Substitutions in a minibinder against UPF0102 protein D6795_19625

The target is the bacterial UPF0102 protein D6795_19625.

Target sequence: MQGKGQSLGRMGEERAVAYLERGGYEIVARNYRIRSGEIDIIARKGGILVFVEVKTRRSRTFGSGEESIDRAKQRQIAKTAAHYLQTLPPLERDIRFDVITVQISEGDVWISHIPDAFSTPEGTFYG

Starting binder sequence: MSREPKRPRVRIPPIGDAIESILEVVVRPEDPEYATVIIYYYYIDEGIPIFVPVIYRVRVEDLPPELRELLER

In silico complex, binder last:
């Protein structure tokens, strides 16, 4: 068993894709990349375009440290999503940012899906 | 314009042939109008067990009676 770090990330992404497809999502793109960022999965369901960040780890301890993506990463994902949207016809769309965490253990896999994990609030200054 | 609050209801769609097995319902003191509903799905993918905890946030008033009983345990 000679898996490398890239193997783990690929395994996690494959599990996330299969999970989304079983849930009725259509996979629109994978590994969408610009110079300053990347989105792991772009999917669609029910008229909503979903930008998905996949986190993969080998943890025996389930649950903790998974629910947050630091602000720099959130901005990077949002910027990349904005670039992707510019490639589409200009029309009003519902979008969502999700996080999927894949924990790969010796005998099983755990998938945690947090829909709407973050948003880009506007006018955040004390008003 | 963006007042489309399409939060998932308590009705939770299946994940293919996954087995829905355990439900937990929790209300946090700081947000008593909402309950967190946790559903655990299980399926086999290429011989490997896949566990999927699905978490929903729903208004307590929208909980079906059978889920409200879990709050009273």
């Amino acid at each position: 068993m000679q898996g490398k770090g890239q193997s783990l990330g690929r395994m996690g992404e494959e599990r996330a894709v299969a999970y989304l497809e079983r849930g009725g999502y259509e996979i629109v793109a994978r590994n969408y990349r610009i110079r300053s960022g990347e989105i792991d999965i772009i999917a669609r369901k029910g008229g909503i375009l979903v930008f998905v960040e996949v986190k993969t780890r080998r943890s025996r301890t389930f649950g903790s440290g998974e629910e947050s993506i630091d602000r720099a990463k959130q901005r990077q994902i949002a910027k990349t999503a904005a670039h992707y949207l510019q490639t589409l016809p200009p029309l009003e769309r519902d979008i969502r940012f999700d996080v999927i965490t894949v924990q790969i253990s010796e005998g099983d896999v755990w998938i945690s899906h947090i829909p709407d994990a973050f948003s880009t609030p506007e006018g955040t200054f004390y008003g | 314009m963006s007042r489309e609050p399409k939060r998932p209801r308590v009705r939770i769609p299946p994940i293919g042939d996954a087995i829905e097995s355990i439900l937990e319902v929790v209300v946090r003191p700081e947000d008593p109008e909402y309950a967190t509903v946790i559903i655990y799905y299980y399926y086999i993918d290429e011989g490997i067990p896949i566990f999927v905890p699905v978490i929903y946030r729903v208004r307590v008033e929208d909980l079906p009676p059978e889920l409200r009983e879990l709050l009273e345990r």

All structures and effects on binding described here come from a structure prediction model, not from measurement.

The first mutant is V52->W, in the binder's third strand, where the valine rests against target Y19. Computed binding goes down relative to the starting design, which remains the baseline. The model cannot place the mutant reliably on the target, possibly because the indole ring is too large for the space beside Y19.

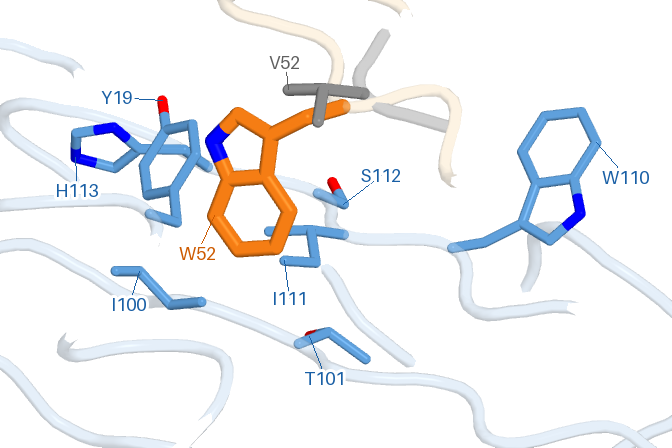
V52->W overlaid on the baseline pose near target Y19, W110 and I111, with the old side chain gray, the new one orange and target residues blue. Here and below, any dashes link polar atoms that lie close in one sampled model; the text follows the consensus of the predictions, so the two can differ.

Y43->Q replaces a tyrosine in the binder's second strand that lies against target R22. The mutant is a poorer predicted binder and is set aside. Its position on the target is uncertain, so new contacts cannot be assigned. Glutamine probably lacks the broad, flat surface that a ring offers an arginine.

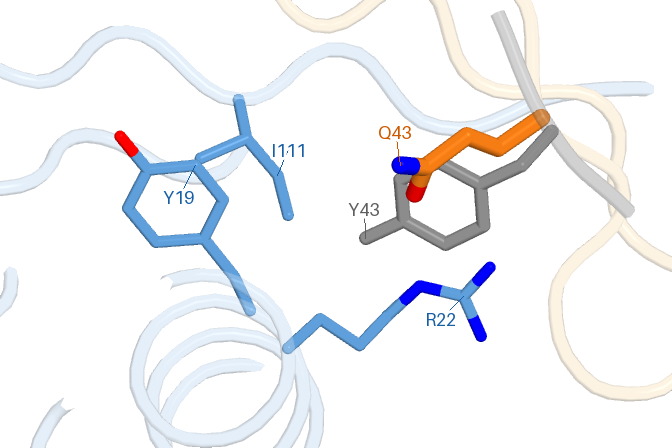
Y43->Q overlaid on the baseline pose, with target Y19, R22 and I111.

Y43->F removes only the hydroxyl from the same tyrosine beside target R22. It scores below the baseline and is dropped, again without a trustworthy binding arrangement. Since neither a polar amide nor a bare ring stands in for tyrosine, the position may need ring and hydroxyl together.

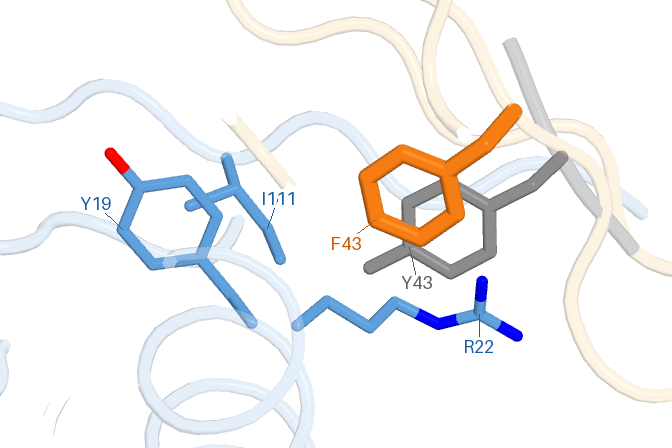
Y43->F with target Y19, R22 and I111.

D45->E lengthens a second-strand side chain that forms a salt bridge with target R15. Computed binding goes up sharply, and the mutant becomes the baseline. E45 keeps the bridge. Elsewhere, binder V52 now touches target I111, and binder P53 meets target S112 and makes a backbone hydrogen bond with H113, while binder D17 loses its salt bridge to target R22. The gain may come from closer seating of the third strand, since the charge pairing at position 45 is unchanged.

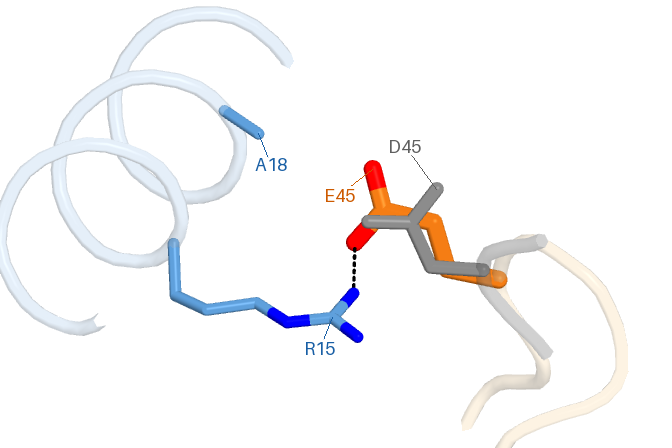
D45->E with target R15 and A18.

P53->Q changes that third-strand proline, which contacts target W110 and S112 and bonds to the H113 backbone. The substitution is predicted to improve binding and is carried forward. Q53 retains the H113 bond and S112 contact, adds a hydrogen bond to S112, and forms a backbone bond with target I111. The W110 contact goes, as does that between binder V52 and I111. Proline has no backbone NH to donate, so replacing it probably lets the binder and target strands pair more completely.

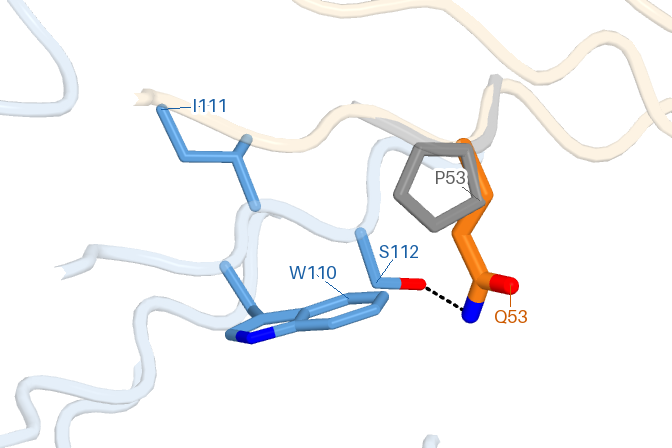
P53->Q with target W110, I111 and S112.

E45->A removes the binder carboxylate that pairs with target R15. Computed binding is essentially unchanged, and the baseline keeps E45. Alanine only grazes target R15 and R22, while binder I15 gains contact with target Y19 and R22 and binder G16 bonds to the R22 backbone. Either the salt bridge contributes little or these loop contacts make up for it.

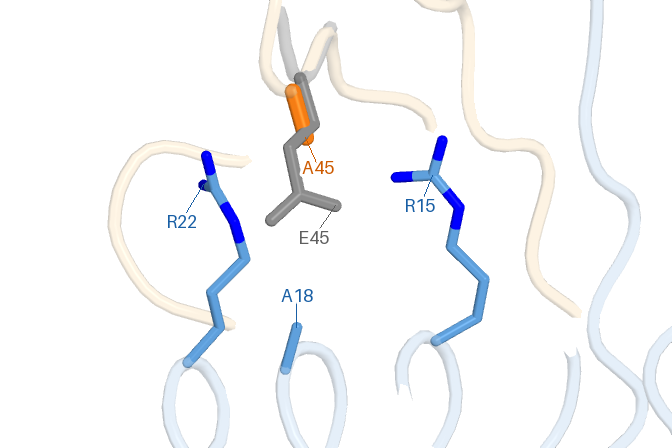
E45->A with target R15, A18 and R22.

V52->L puts a slightly longer aliphatic side chain where the binder meets target Y19. The mutant scores level with the baseline and is not kept. Leucine reaches both Y19 and target I111. Binder I15 and G16 gain contacts with target R22, and binder E45 switches its salt bridge from R15 to R22. The site seems to have room for leucine, though not for tryptophan, with no reward for the extra packing.

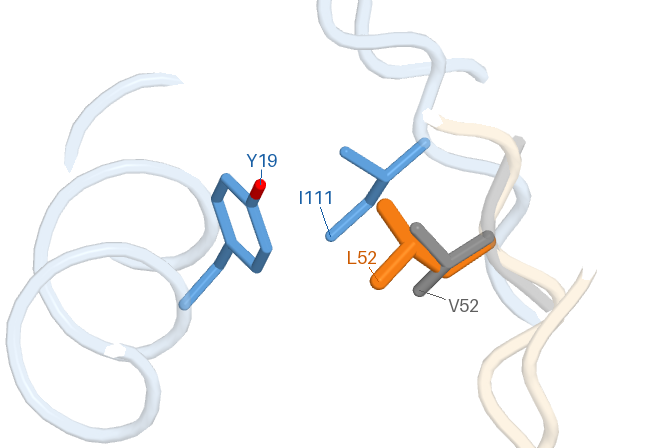
V52->L with target Y19 and I111.

Further along the third strand, Y56->D replaces a tyrosine that sits against target P115. Computed binding goes down steeply, so the tyrosine stays. The model finds no dependable placement for this mutant. Aromatic rings stack well on proline, and a short, charged aspartate would probably lose that surface while being costly to shield from water.

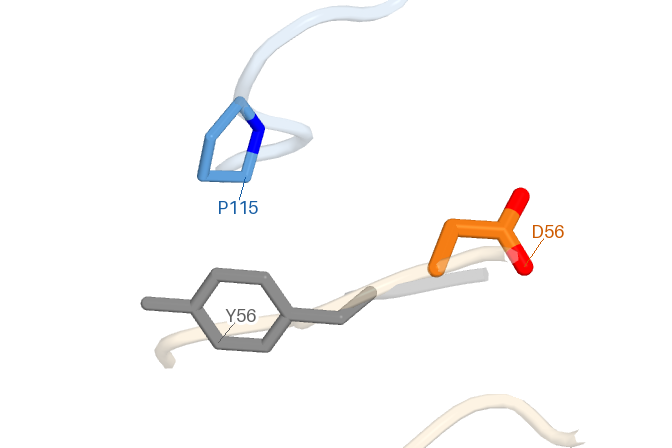
Y56->D overlaid on the baseline pose, with target P115.

R3->L alters a loop residue near the binder's N-terminus that has no lasting contact with the target. Predicted binding holds steady, and R3 is retained. Leucine finds no stable partner either, which probably explains the indifference.

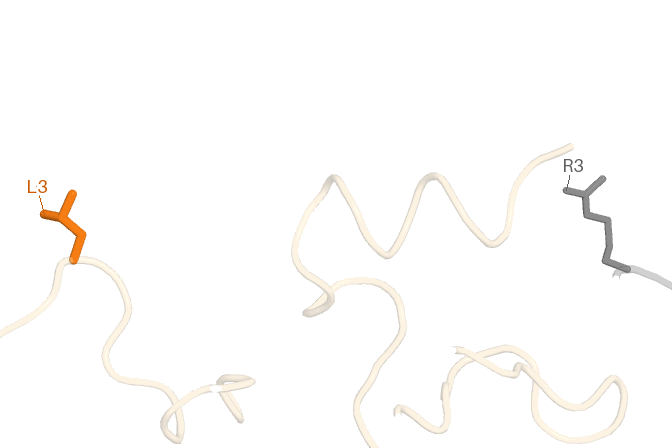
R3->L with the baseline binder overlaid on the mutant's pose and no target residue near enough to draw.

I48->E introduces a charge into the third strand, where isoleucine leans on target D108. The substitution is predicted to impair binding and is discarded. E48 forms a salt bridge with target R15, but the binder shifts, and its P49 loses both the contact with target D108 and the backbone bond to V109. Attraction to R15, perhaps with repulsion from D108, may pull this end of the strand out of line.

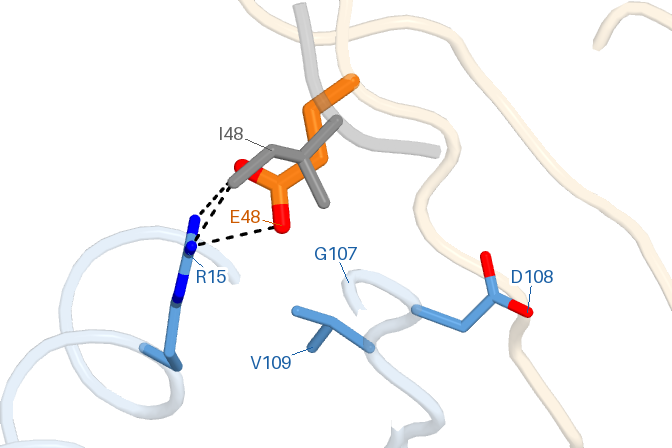
I48->E with target R15, G107, D108 and V109.

P13->D replaces a binder loop proline that makes no consistent target contact. The mutant is a better predicted binder and becomes the baseline. D13 forms a salt bridge with target K45, and further bridges join binder R3 to target E92 and binder K6 to target D94. Meanwhile, binder E45 loses its bridge to target R15, and binder Q53 lets go of target S112. A likely reading is that the aspartate anchors a loose loop to a complementary charge.

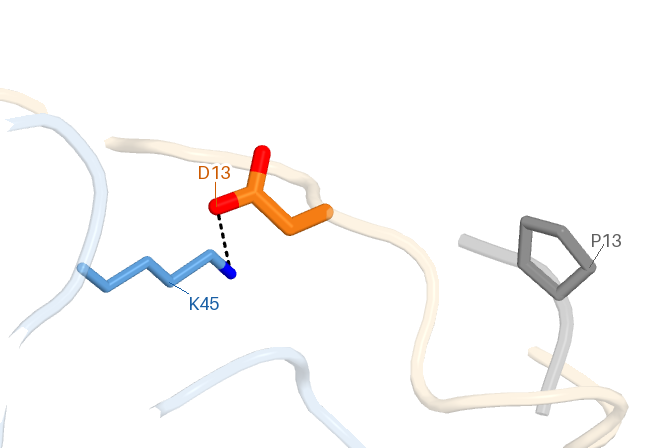
P13->D with target K45, the baseline binder overlaid on the mutant's pose.

F51->M changes a third-strand residue that touches target D108 and W110 and pairs its backbone with V109 and I111. Computed binding stays about the same, and so does the choice of baseline. Methionine preserves the backbone bonds and the W110 contact, although the D108 contact and the bridge from binder R3 to target E92 disappear. A flexible hydrophobic side chain appears to be enough here.

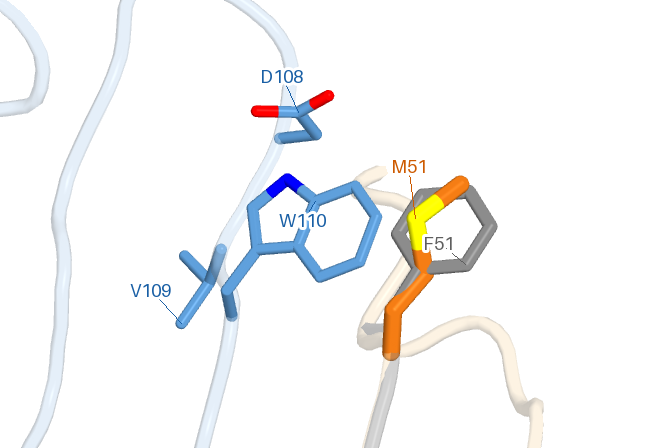
F51->M with target D108, V109 and W110.

I55->N makes a third-strand position polar where the binder's backbone bonds to target H113. This mutant scores below the baseline and is left behind. The backbone bond survives, but the binder moves: R3 and K6 lose their bridges to target E92 and D94, while E45 regains its bridge to target R15. Isoleucine favors strand geometry much more than asparagine does, so it may help by holding the strand in shape.

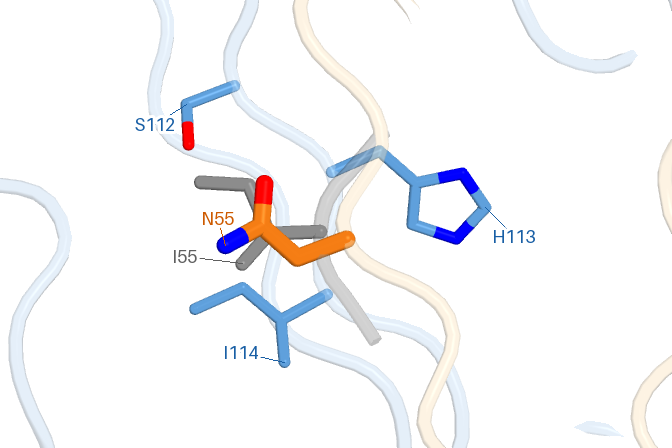
I55->N with target S112, H113 and I114.

E45->D restores the starting residue at a second-strand position that now only brushes target R15, A18 and R22. There is no appreciable change in computed binding, and E45 stays. Aspartate forms salt bridges with R15 and R22, while binder R3 and K6 lose theirs to target E92 and D94. These changes may offset each other. The earlier advantage of glutamate seems to depend on the surrounding sequence, in a way the contacts do not fully explain.

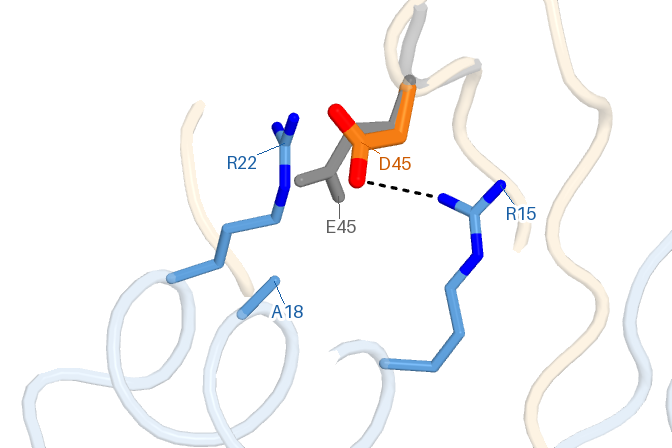
E45->D with target R15, A18 and R22.

P49->K replaces a third-strand proline that lies against target D108 and bonds to the V109 backbone. The result is a poorer predicted binder, and the proline is kept. Lysine makes only glancing contact with V109. Binder V10 gains contact with target P115 and D116, but binder R3 and K6 lose their salt bridges. Proline's rigidity may position the backbone for pairing here, and lysine's charge finds no bridge to D108 in return.

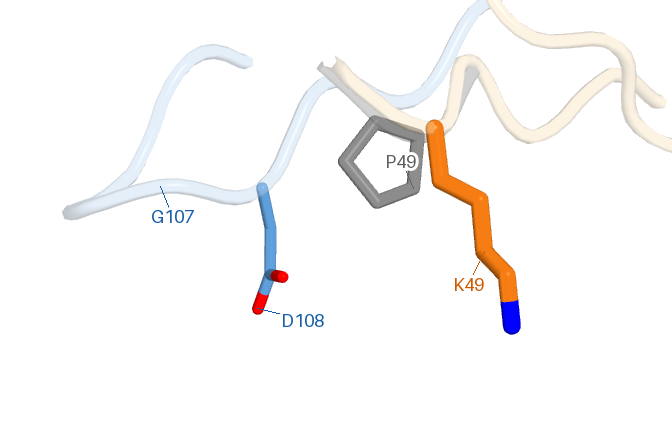
P49->K with target G107 and D108.

E4->D shortens an acidic residue in the binder's N-terminal loop that has no regular target partner. It scores on a par with the baseline and is not adopted. Aspartate is just as unengaged, so side-chain length probably matters little here.

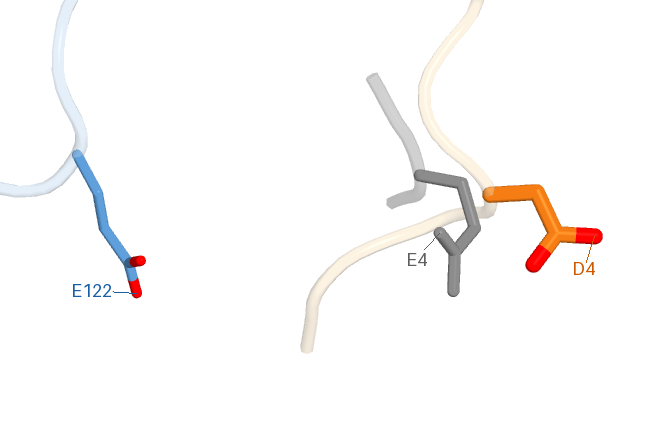
E4->D with target E122.

E4->N swaps the same unpartnered glutamate for a neutral amide. Predicted binding is much the same, leaving the baseline in place. Asparagine touches target I95, but this contact apparently adds little.

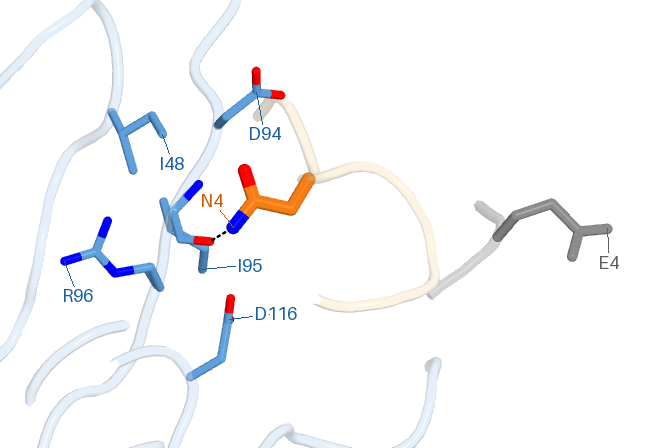
E4->N near target D94, I95 and R96, the baseline binder overlaid on the mutant's pose.

The best design carries D45->E, P53->Q and P13->D. It is a far better predicted binder than the starting design, and its interface is modelled with confidence.

Final binder sequence: MSREPKRPRVRIDPIGDAIESILEVVVRPEDPEYATVIIYYYYIEEGIPIFVQVIYRVRVEDLPPELRELLER

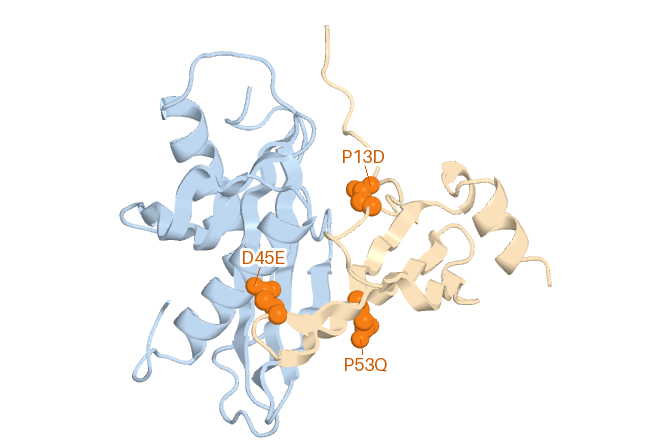
The whole final complex, with the target pale blue, the binder pale orange and side chains that differ from the start as orange spheres.

The predictions favor a binder whose strand, here residues 48 to 56, pairs backbone to backbone with target V109, I111 and H113. Along it, they prefer isoleucine at 48 and proline at 49 beside target D108, a sizeable hydrophobic residue at 51 against target W110, and valine or leucine at 52 against target Y19. Position 53 benefits from glutamine, probably for its backbone NH, while 55 suits a strand-forming isoleucine and 56 a tyrosine against target P115. Binder I50 also packs against the target strand, but is untested.

Away from this strand, the predictions favor tyrosine at binder position 43 against target R22, and aspartate at 13 opposite target K45. Glutamate at 45 brings a large computed gain in the starting sequence, although alanine or aspartate does about as well in later baselines. Binder positions 3 and 4 tolerate the substitutions tried. The changes to avoid, as modelled, are tryptophan at 52, glutamine or phenylalanine at 43, glutamate at 48, lysine at 49, asparagine at 55 and, above all, aspartate at 56.